# A helical minibinder on Sphingopyxis dephospho-CoA kinase

The binder covered a mostly helical surface of dephospho-CoA kinase from Sphingopyxis, where a nonpolar patch around a tryptophan lies beside a pair of glutamates and a rim of mixed character.

Target sequence: MSQARVIVISGEVAAGKTTAAKLLRSQGFQYARISQAIRTRWDGSFGEKPPRSWYQDMGMQLHREIGQWALCQETLDLIPDPSVDFVIDGARWHEDISFFRTQFGSDMLHIHLVASADVRKMRFDAREKDVSFEEADADEVELEVKELNLNADMVFDNSTNDLSKLEEFINFVMKKV

Starting binder, 63 residues: MEKLIKLTESALQAIFSIQKKVFASISEEEKEEYSEFFKTLREAMRELDILLFFLQRIEKKLQ

Predicted structure:
């Protein structure tokens, strides 16, 4: 019986985490994002999406009030069957990494995505309207993200915006797990 | 170094487990009474996470 492969993705604003996660999902990985756990606190109309600024503010509030391990546990609880491969998107704090590393040990692989600020701004501006890239990138919840590359198992530079290179990287990650 | 990393991870897990158990056993009325206890546990976990980060970096550098 093989153990579930657990992949945790971190990366700066608009570094390509969503695309990397989609590639893993196409390989059968289950998916959860830490912002989905944050979203459970949104009390607006059902089906309406909270703005990015709300996610950042609520994320920081939860960081201070309950801590990342509690939030990561809520995120893990969103995975229907943790005995089957899954990916966790949106790690931003050292605690996020340490939670999954502690729970899953050698079955867990931390990948970190980077891209140049110019590329990240271009991607961000194409899809986000409620805050500027500069405001989003400088938010308190994003400040630790850059440091996460220092202990990542693997780091990928997504500055070229070349999907085939990202696909090659994900295939390589799958062999390492 | 691997032993210290494992001990730090175990401490984090133990503190988290206690936090969960205490939180589940208190009423809404008791939350404010226990607020400093929970804050202390979260701060301890934050410091242990920082320690773990540096231990892992040192282990990688020494390899």
């Amino acid at each position: 019986m093989s153990q579930a492969r657990v992949i945790v993705i971190s990366g700066e604003v608009a570094a390509g985490k969503t695309t990397a996660a989609k590639l893993l999902r196409s390989q059968g990985f289950q998916y959860a994002r830490i912002s989905q756990a944050i979203r459970t606190r949104w009390d607006g109309s059902f089906g309406e999406k909270p703005p990015r600024s709300w996610y950042q503010d609520m994320g920081m509030q939860l960081h201070r009030e309950i801590g990342q391990w509690a939030l990561c546990q809520e995120t893990l609880d969103l995975i229907p069957d943790p005995s089957v491969d899954f990916v966790i998107d949106g790690a931003r704090w050292h605690e996020d990494i340490s939670f999954f590393r502690t729970q899953f040990g050698s079955d867990m692989l931390h990948i970190h995505l980077v891209a140049s600020a110019d590329v990240r701004k271009m991607r961000f501006d194409a899809r986000e309207k409620d805050v500027s890239f500069e405001e989003a990138d400088a938010d308190e919840v994003e400040l630790e993200v850059k440091e996460l590359n220092l202990n990542a198992d693997m780091v990928f530079d997504n500055s070229t915006n070349d999907l085939s290179k990202l696909e090659e990287f994900i295939n390589f990650v799958m062999k390492k797990v | 170094m691997e032993k210290l990393i494992k001990l730090t991870e175990s401490a984090l897990q133990a503190i988290f487990s206690i936090q969960k158990k205490v939180f589940a056993s208190i009423s809404e009325e008791e939350k404010e009474e226990y607020s400093e206890f929970f804050k202390t546990l979260r701060e301890a976990m934050r410091e242990l996470d920082i320690l773990l980060f540096f231990l892992q970096r040192i282990e990688k550098k020494l390899q």

Binder helix 1 laid L12, Q13 and F16 against target W69. Helix 2 ran from R42, beside target E65 and I66, past target E95, to F53 and R57 on target L150 and N151. Each variant was made from the template, meaning the best design up to that point. All structures and binding effects described here were computed, and none was measured.

## The tryptophan patch and the rim

The first replacement, F16I, was predicted to destabilize the complex severely. On helix 1, the phenylalanine had rested against target W69, A70, Q73 and F99, whereas the isoleucine variant could not be placed reliably. A shorter, β-branched side chain probably could not cover the surface that the ring did.

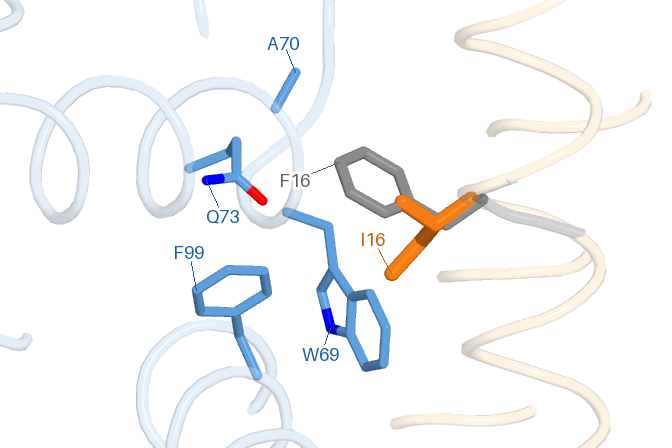
F16I overlaid on the template's pose, with the old side chain gray, the new one orange, and target W69, A70, Q73 and F99 blue. Dashes in these pictures mark polar contacts in a single prediction; the text follows the consensus of the predictions, so the two can differ.

With R57Q, on helix 2, predicted affinity was essentially unchanged. Glutamine kept the arginine's packing against target L150 and N151 and added hydrogen bonds to N151 and the L150 backbone, which binder K60 also reached. Such bonds may gain little over bonds to water, and the template kept R57.

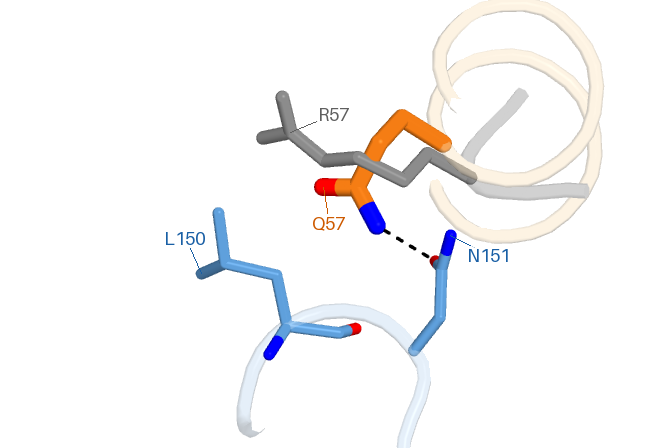
R57Q beside target L150 and N151.

Q19M came out level with the template in the prediction and was not retained. The helix 1 glutamine had only grazed target I66, and methionine found no lasting partner. Binder R42 also lost its hydrogen bond to the target R64 backbone, at no evident cost.

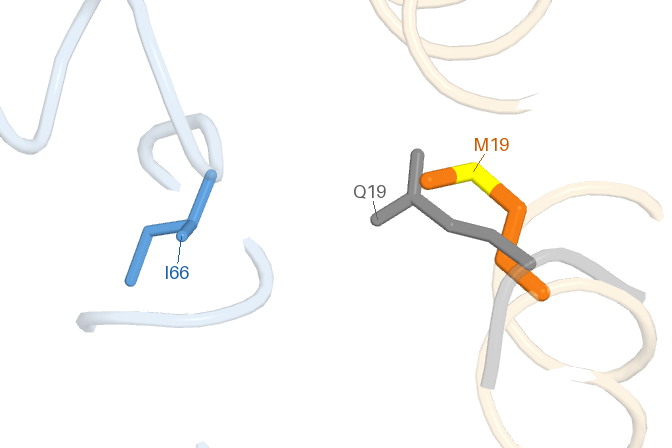
Q19M near target I66.

The combination of F16H, L52I and R57K was computed to be strongly unfavorable. No dependable binding arrangement remained, where previously F16 had sat on the target's W69 patch, L52 had brushed S98 and R57 had lain on L150 and N151. A smaller, more polar ring at 16 was a plausible cause, though the three effects could not be separated.

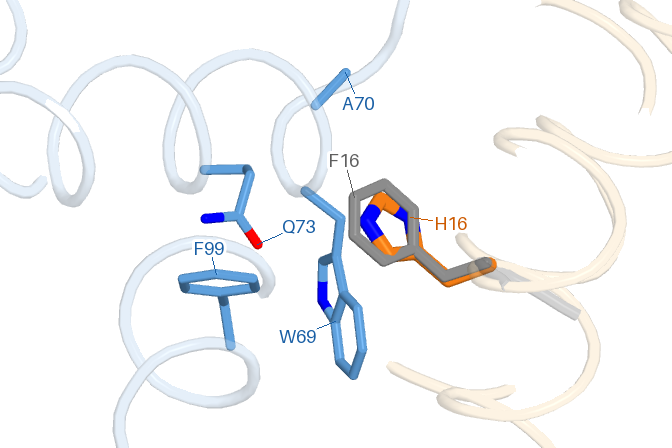
F16H overlaid on the template's pose, with target W69, A70, Q73 and F99.

## Along the target helix from E95 to Q103

Predicted affinity was lower with D49H. The aspartate, on helix 2, had hydrogen-bonded to target S98 while lying close to the like charge of E95. Histidine removed that negative charge, yet the binder no longer adopted a well-defined position, suggesting that the ring was too bulky here.

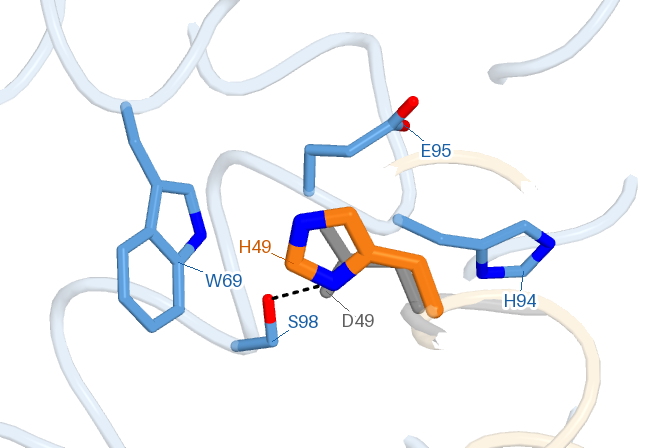
D49H among target W69, H94, E95 and S98.

Together, E9Q, Q13L and Q56E came out ahead in the prediction, and all three entered the template. Q9 packed against target T102, which the glutamate had scarcely reached. L13 gave up a hydrogen bond to target Q103 but stayed on W69 and T102, while position 56 remained in only marginal contact with target N151. Leucine may have suited the nonpolar indole better, but no variant isolated its contribution.

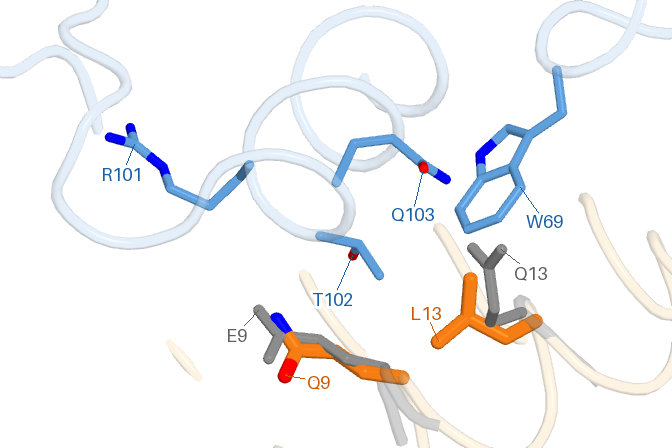
Q13L and E9Q with target W69, R101, T102 and Q103.

Q9H was computed to be unfavorable, so glutamine stayed. Histidine kept the packing on target T102, added a hydrogen bond to it and reached R101 as well. These added contacts did not explain the setback.

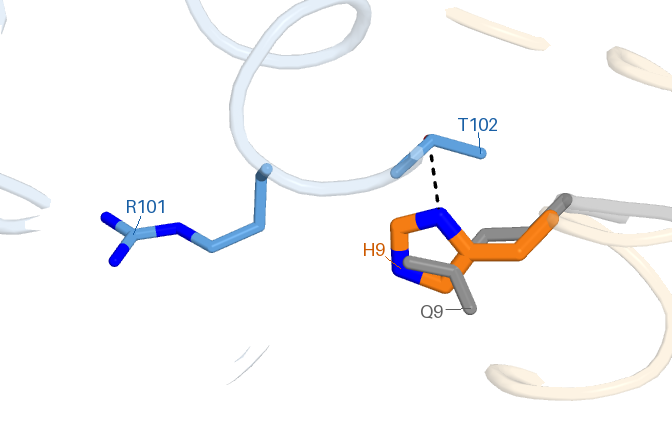
Q9H beside target R101 and T102.

## Helix 2, from target I66 to the glutamate pair

R42I was predicted to stabilize the complex and was carried forward. Arginine had hydrogen-bonded to the backbone of target R64 and E65 while leaning on E65 and I66. Isoleucine surrendered those bonds but extended the packing to target G67, and binder Q19 gained a hydrogen bond to the I66 backbone. A compact nonpolar side chain seemingly let this edge fit more closely.

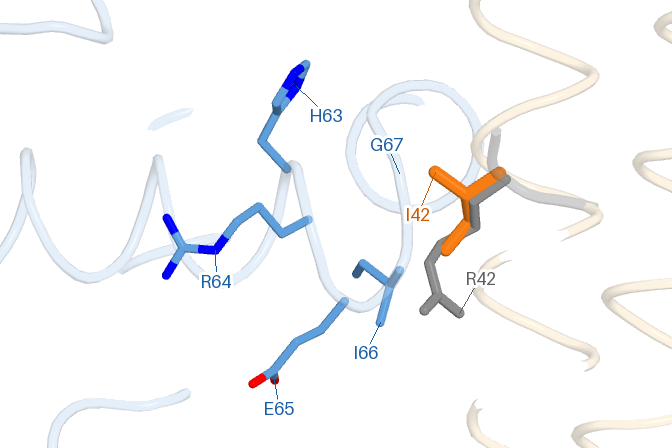
R42I against target H63, R64, E65, I66 and G67.

Predicted affinity was much higher with D49S, which joined the template. Like the aspartate in the preceding template, serine packed against target H94 and E95 and hydrogen-bonded to S98. A bond to the E95 backbone disappeared, and binder I50 came into contact with target H94. The likely benefit was relief of the repulsion from E95 by a side chain small enough to fit and still able to pair with S98.

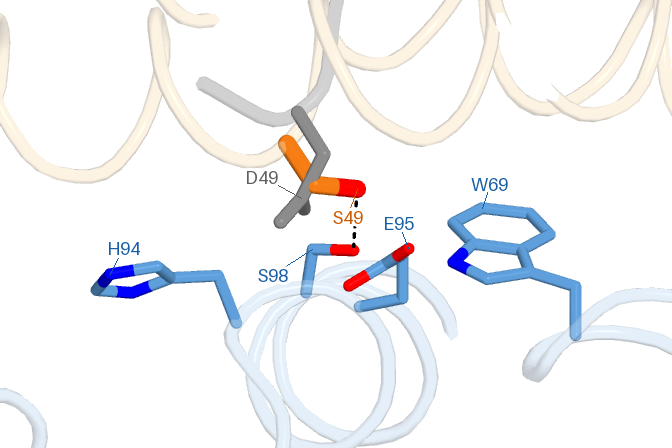
D49S among target W69, H94, E95 and S98.

At the same position, S49H came out far behind in the prediction. Histidine hydrogen-bonded to target W69 and S98 and packed on W69 and E95, but lacked the serine's contact with H94. Elsewhere, binder F16 lost target Q73, R46 lost target W93 and I50 lost target H94. The ring appeared to make its own contacts at the expense of the surrounding fit.

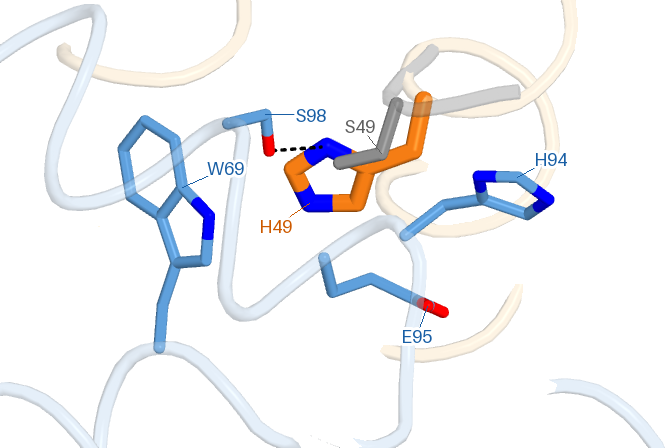
S49H with target W69, H94, E95 and S98.

R46Y was computed to be highly unfavorable. The arginine had lain against target W93 and E95 and formed salt bridges with E95 and E144; with tyrosine, no convincing complex emerged. A neutral, rigid ring presumably could not stand in for a flexible cation between the carboxylates.

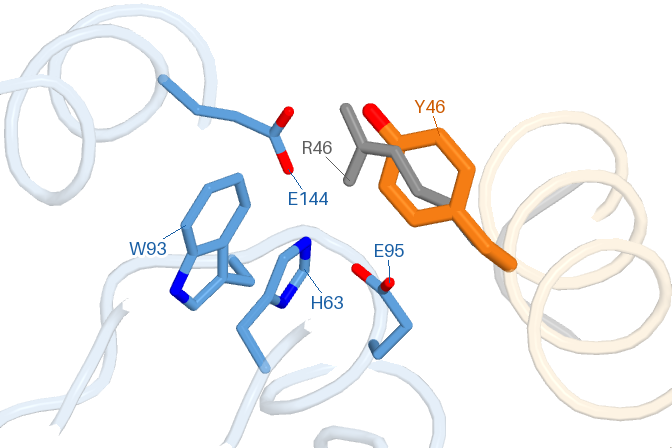
R46Y overlaid on the template's pose, with target H63, W93, E95 and E144.

## The binder's phenylalanine contacts

F16L made the predicted affinity much lower. Leucine still touched target W69 and A70 but fell short of Q73, while binder S49 gained a hydrogen bond to W69 and lost its packing on target H94. Taken with the isoleucine result, this suggested that hydrophobicity alone was insufficient and that the reach and flat face of phenylalanine mattered.

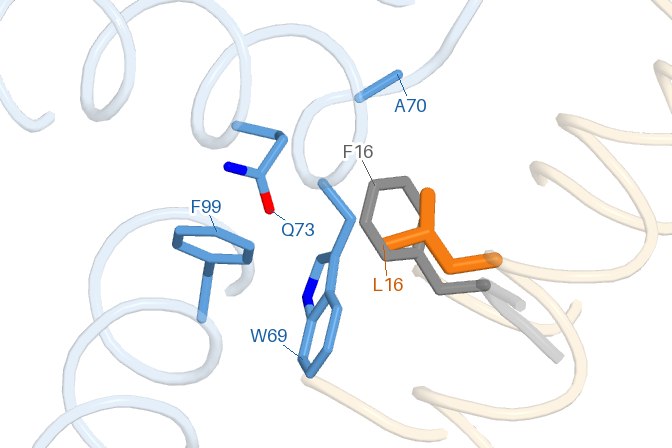
F16L against target W69, A70, Q73 and F99.

The helix 2 replacements I50Q, L52M and F53L were together computed to be about neutral and were not kept. Q50 stayed on target H94, M52 added R101 to its contact with S98, and L53 exchanged L150 for I97 while retaining H94 and N151, including the backbone hydrogen bond. Binder E56 gained a salt bridge to target R101 and R57 a hydrogen bond to target N151, but F16 and S49 lost target Q73 and H94, respectively. Gains and losses may have cancelled.

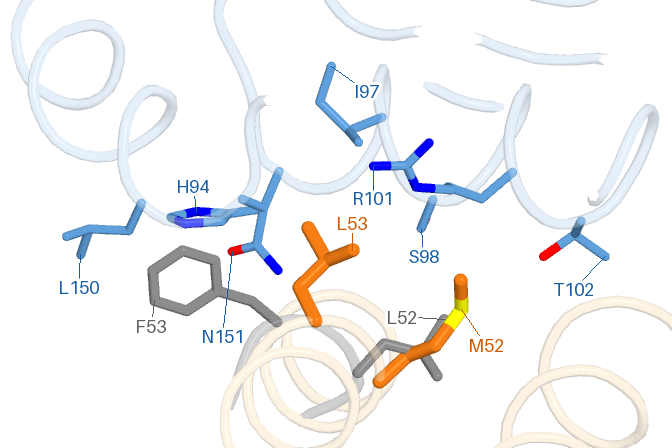
F53L and L52M with target H94, I97, S98, R101, L150 and N151.

## The center of the site and the T102 edge

S49Y was predicted to destabilize the complex greatly. Serine had fitted against target H94, E95 and S98, whereas the tyrosine variant had no trustworthy placement. Both residues carry a hydroxyl, but tyrosine holds it at the end of a large ring, and as with histidine, lack of room was the likely difficulty.

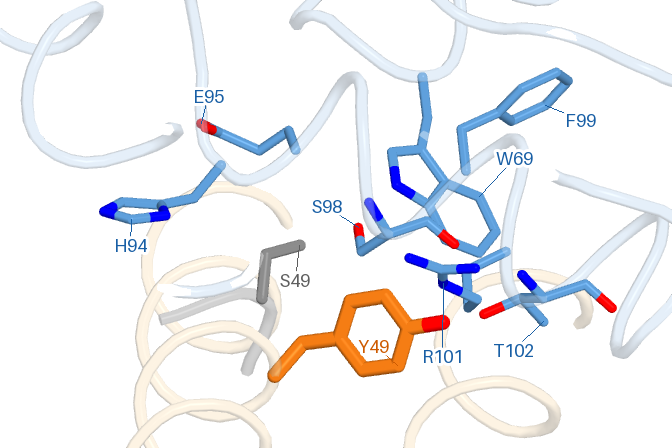
S49Y overlaid on the template's pose, with target residues including W69, H94, E95 and S98.

Q9K left predicted affinity about where it was, and the template kept glutamine. Lysine packed on target T102 just as glutamine had. Target R101 gained a salt bridge with binder E56 but also lay near the like charge of binder K60, possibly offsetting it.

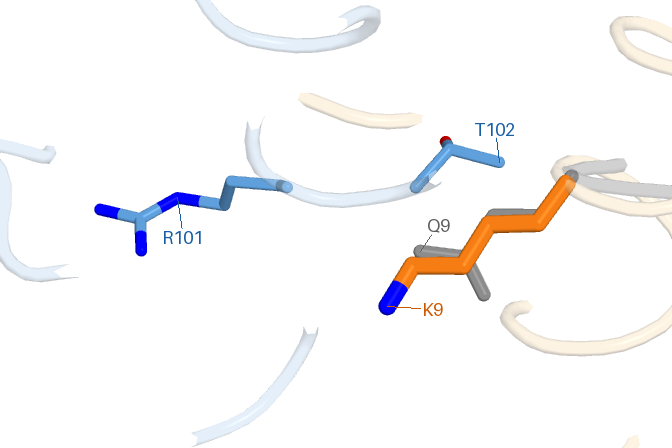
Q9K beside target R101 and T102.

A variant combining L12W, M45H and R46K came out far behind in the prediction. L12 and M45 had both packed against target W69, and R46 had bridged target E95 and E144; afterward the binder's position was uncertain. Added bulk at 12, polarity at 45 or the shorter reach of lysine could each have contributed.

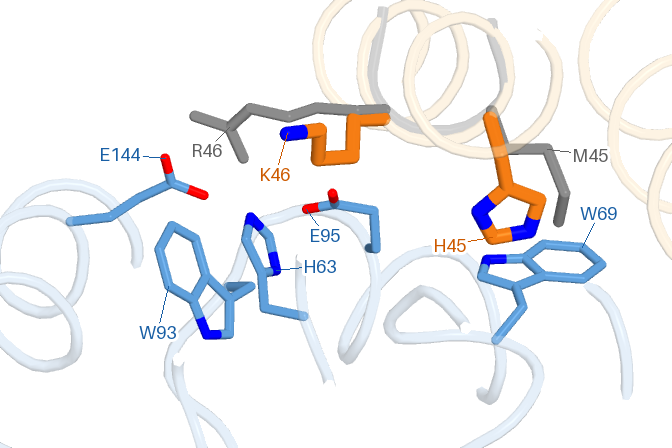
R46K and M45H overlaid on the template's pose, with target H63, W69, W93, E95 and E144.

## The interface as a whole

The best design carried E9Q, Q13L, R42I, D49S and Q56E. Its predicted affinity was much higher than that of the starting binder, and its interface was modelled with confidence.

Final sequence: MEKLIKLTQSALLAIFSIQKKVFASISEEEKEEYSEFFKTLIEAMRELSILLFFLERIEKKLQ

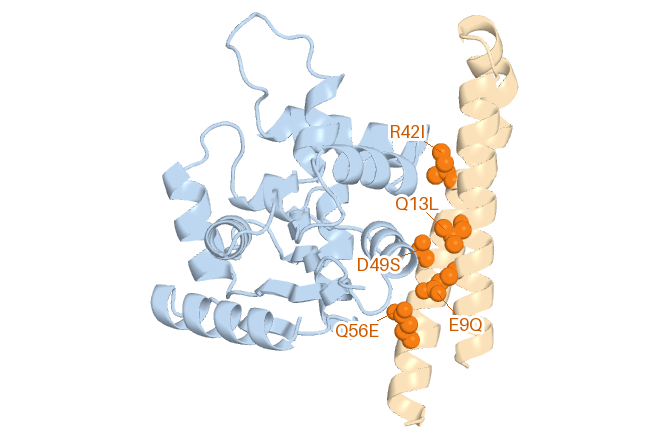
The final complex, with the target pale blue, the binder pale orange and the side chains that differ from the start as orange spheres.

The predictions favored a binder that surrounded target W69 with nonpolar side chains: phenylalanine at 16, accompanied by L12, L13 and M45. On helix 2, they favored a compact hydrophobic residue at 42 against target E65 to G67, arginine at 46 to pair with target E95 and E144, and a small, neutral hydrogen-bonding residue at 49 facing target S98. The rim was more tolerant, accepting glutamine or lysine at 9, methionine at 19, glutamine at 57 and a joint change at 50, 52 and 53.

The choices to avoid, by the same predictions, were isoleucine or leucine at 16, tyrosine at 46, histidine at 9, and either a negative charge or a bulky ring at 49. Extra hydrogen bonds alone did not reliably raise predicted affinity; matching side-chain size and charge to the target surface appeared to count for more.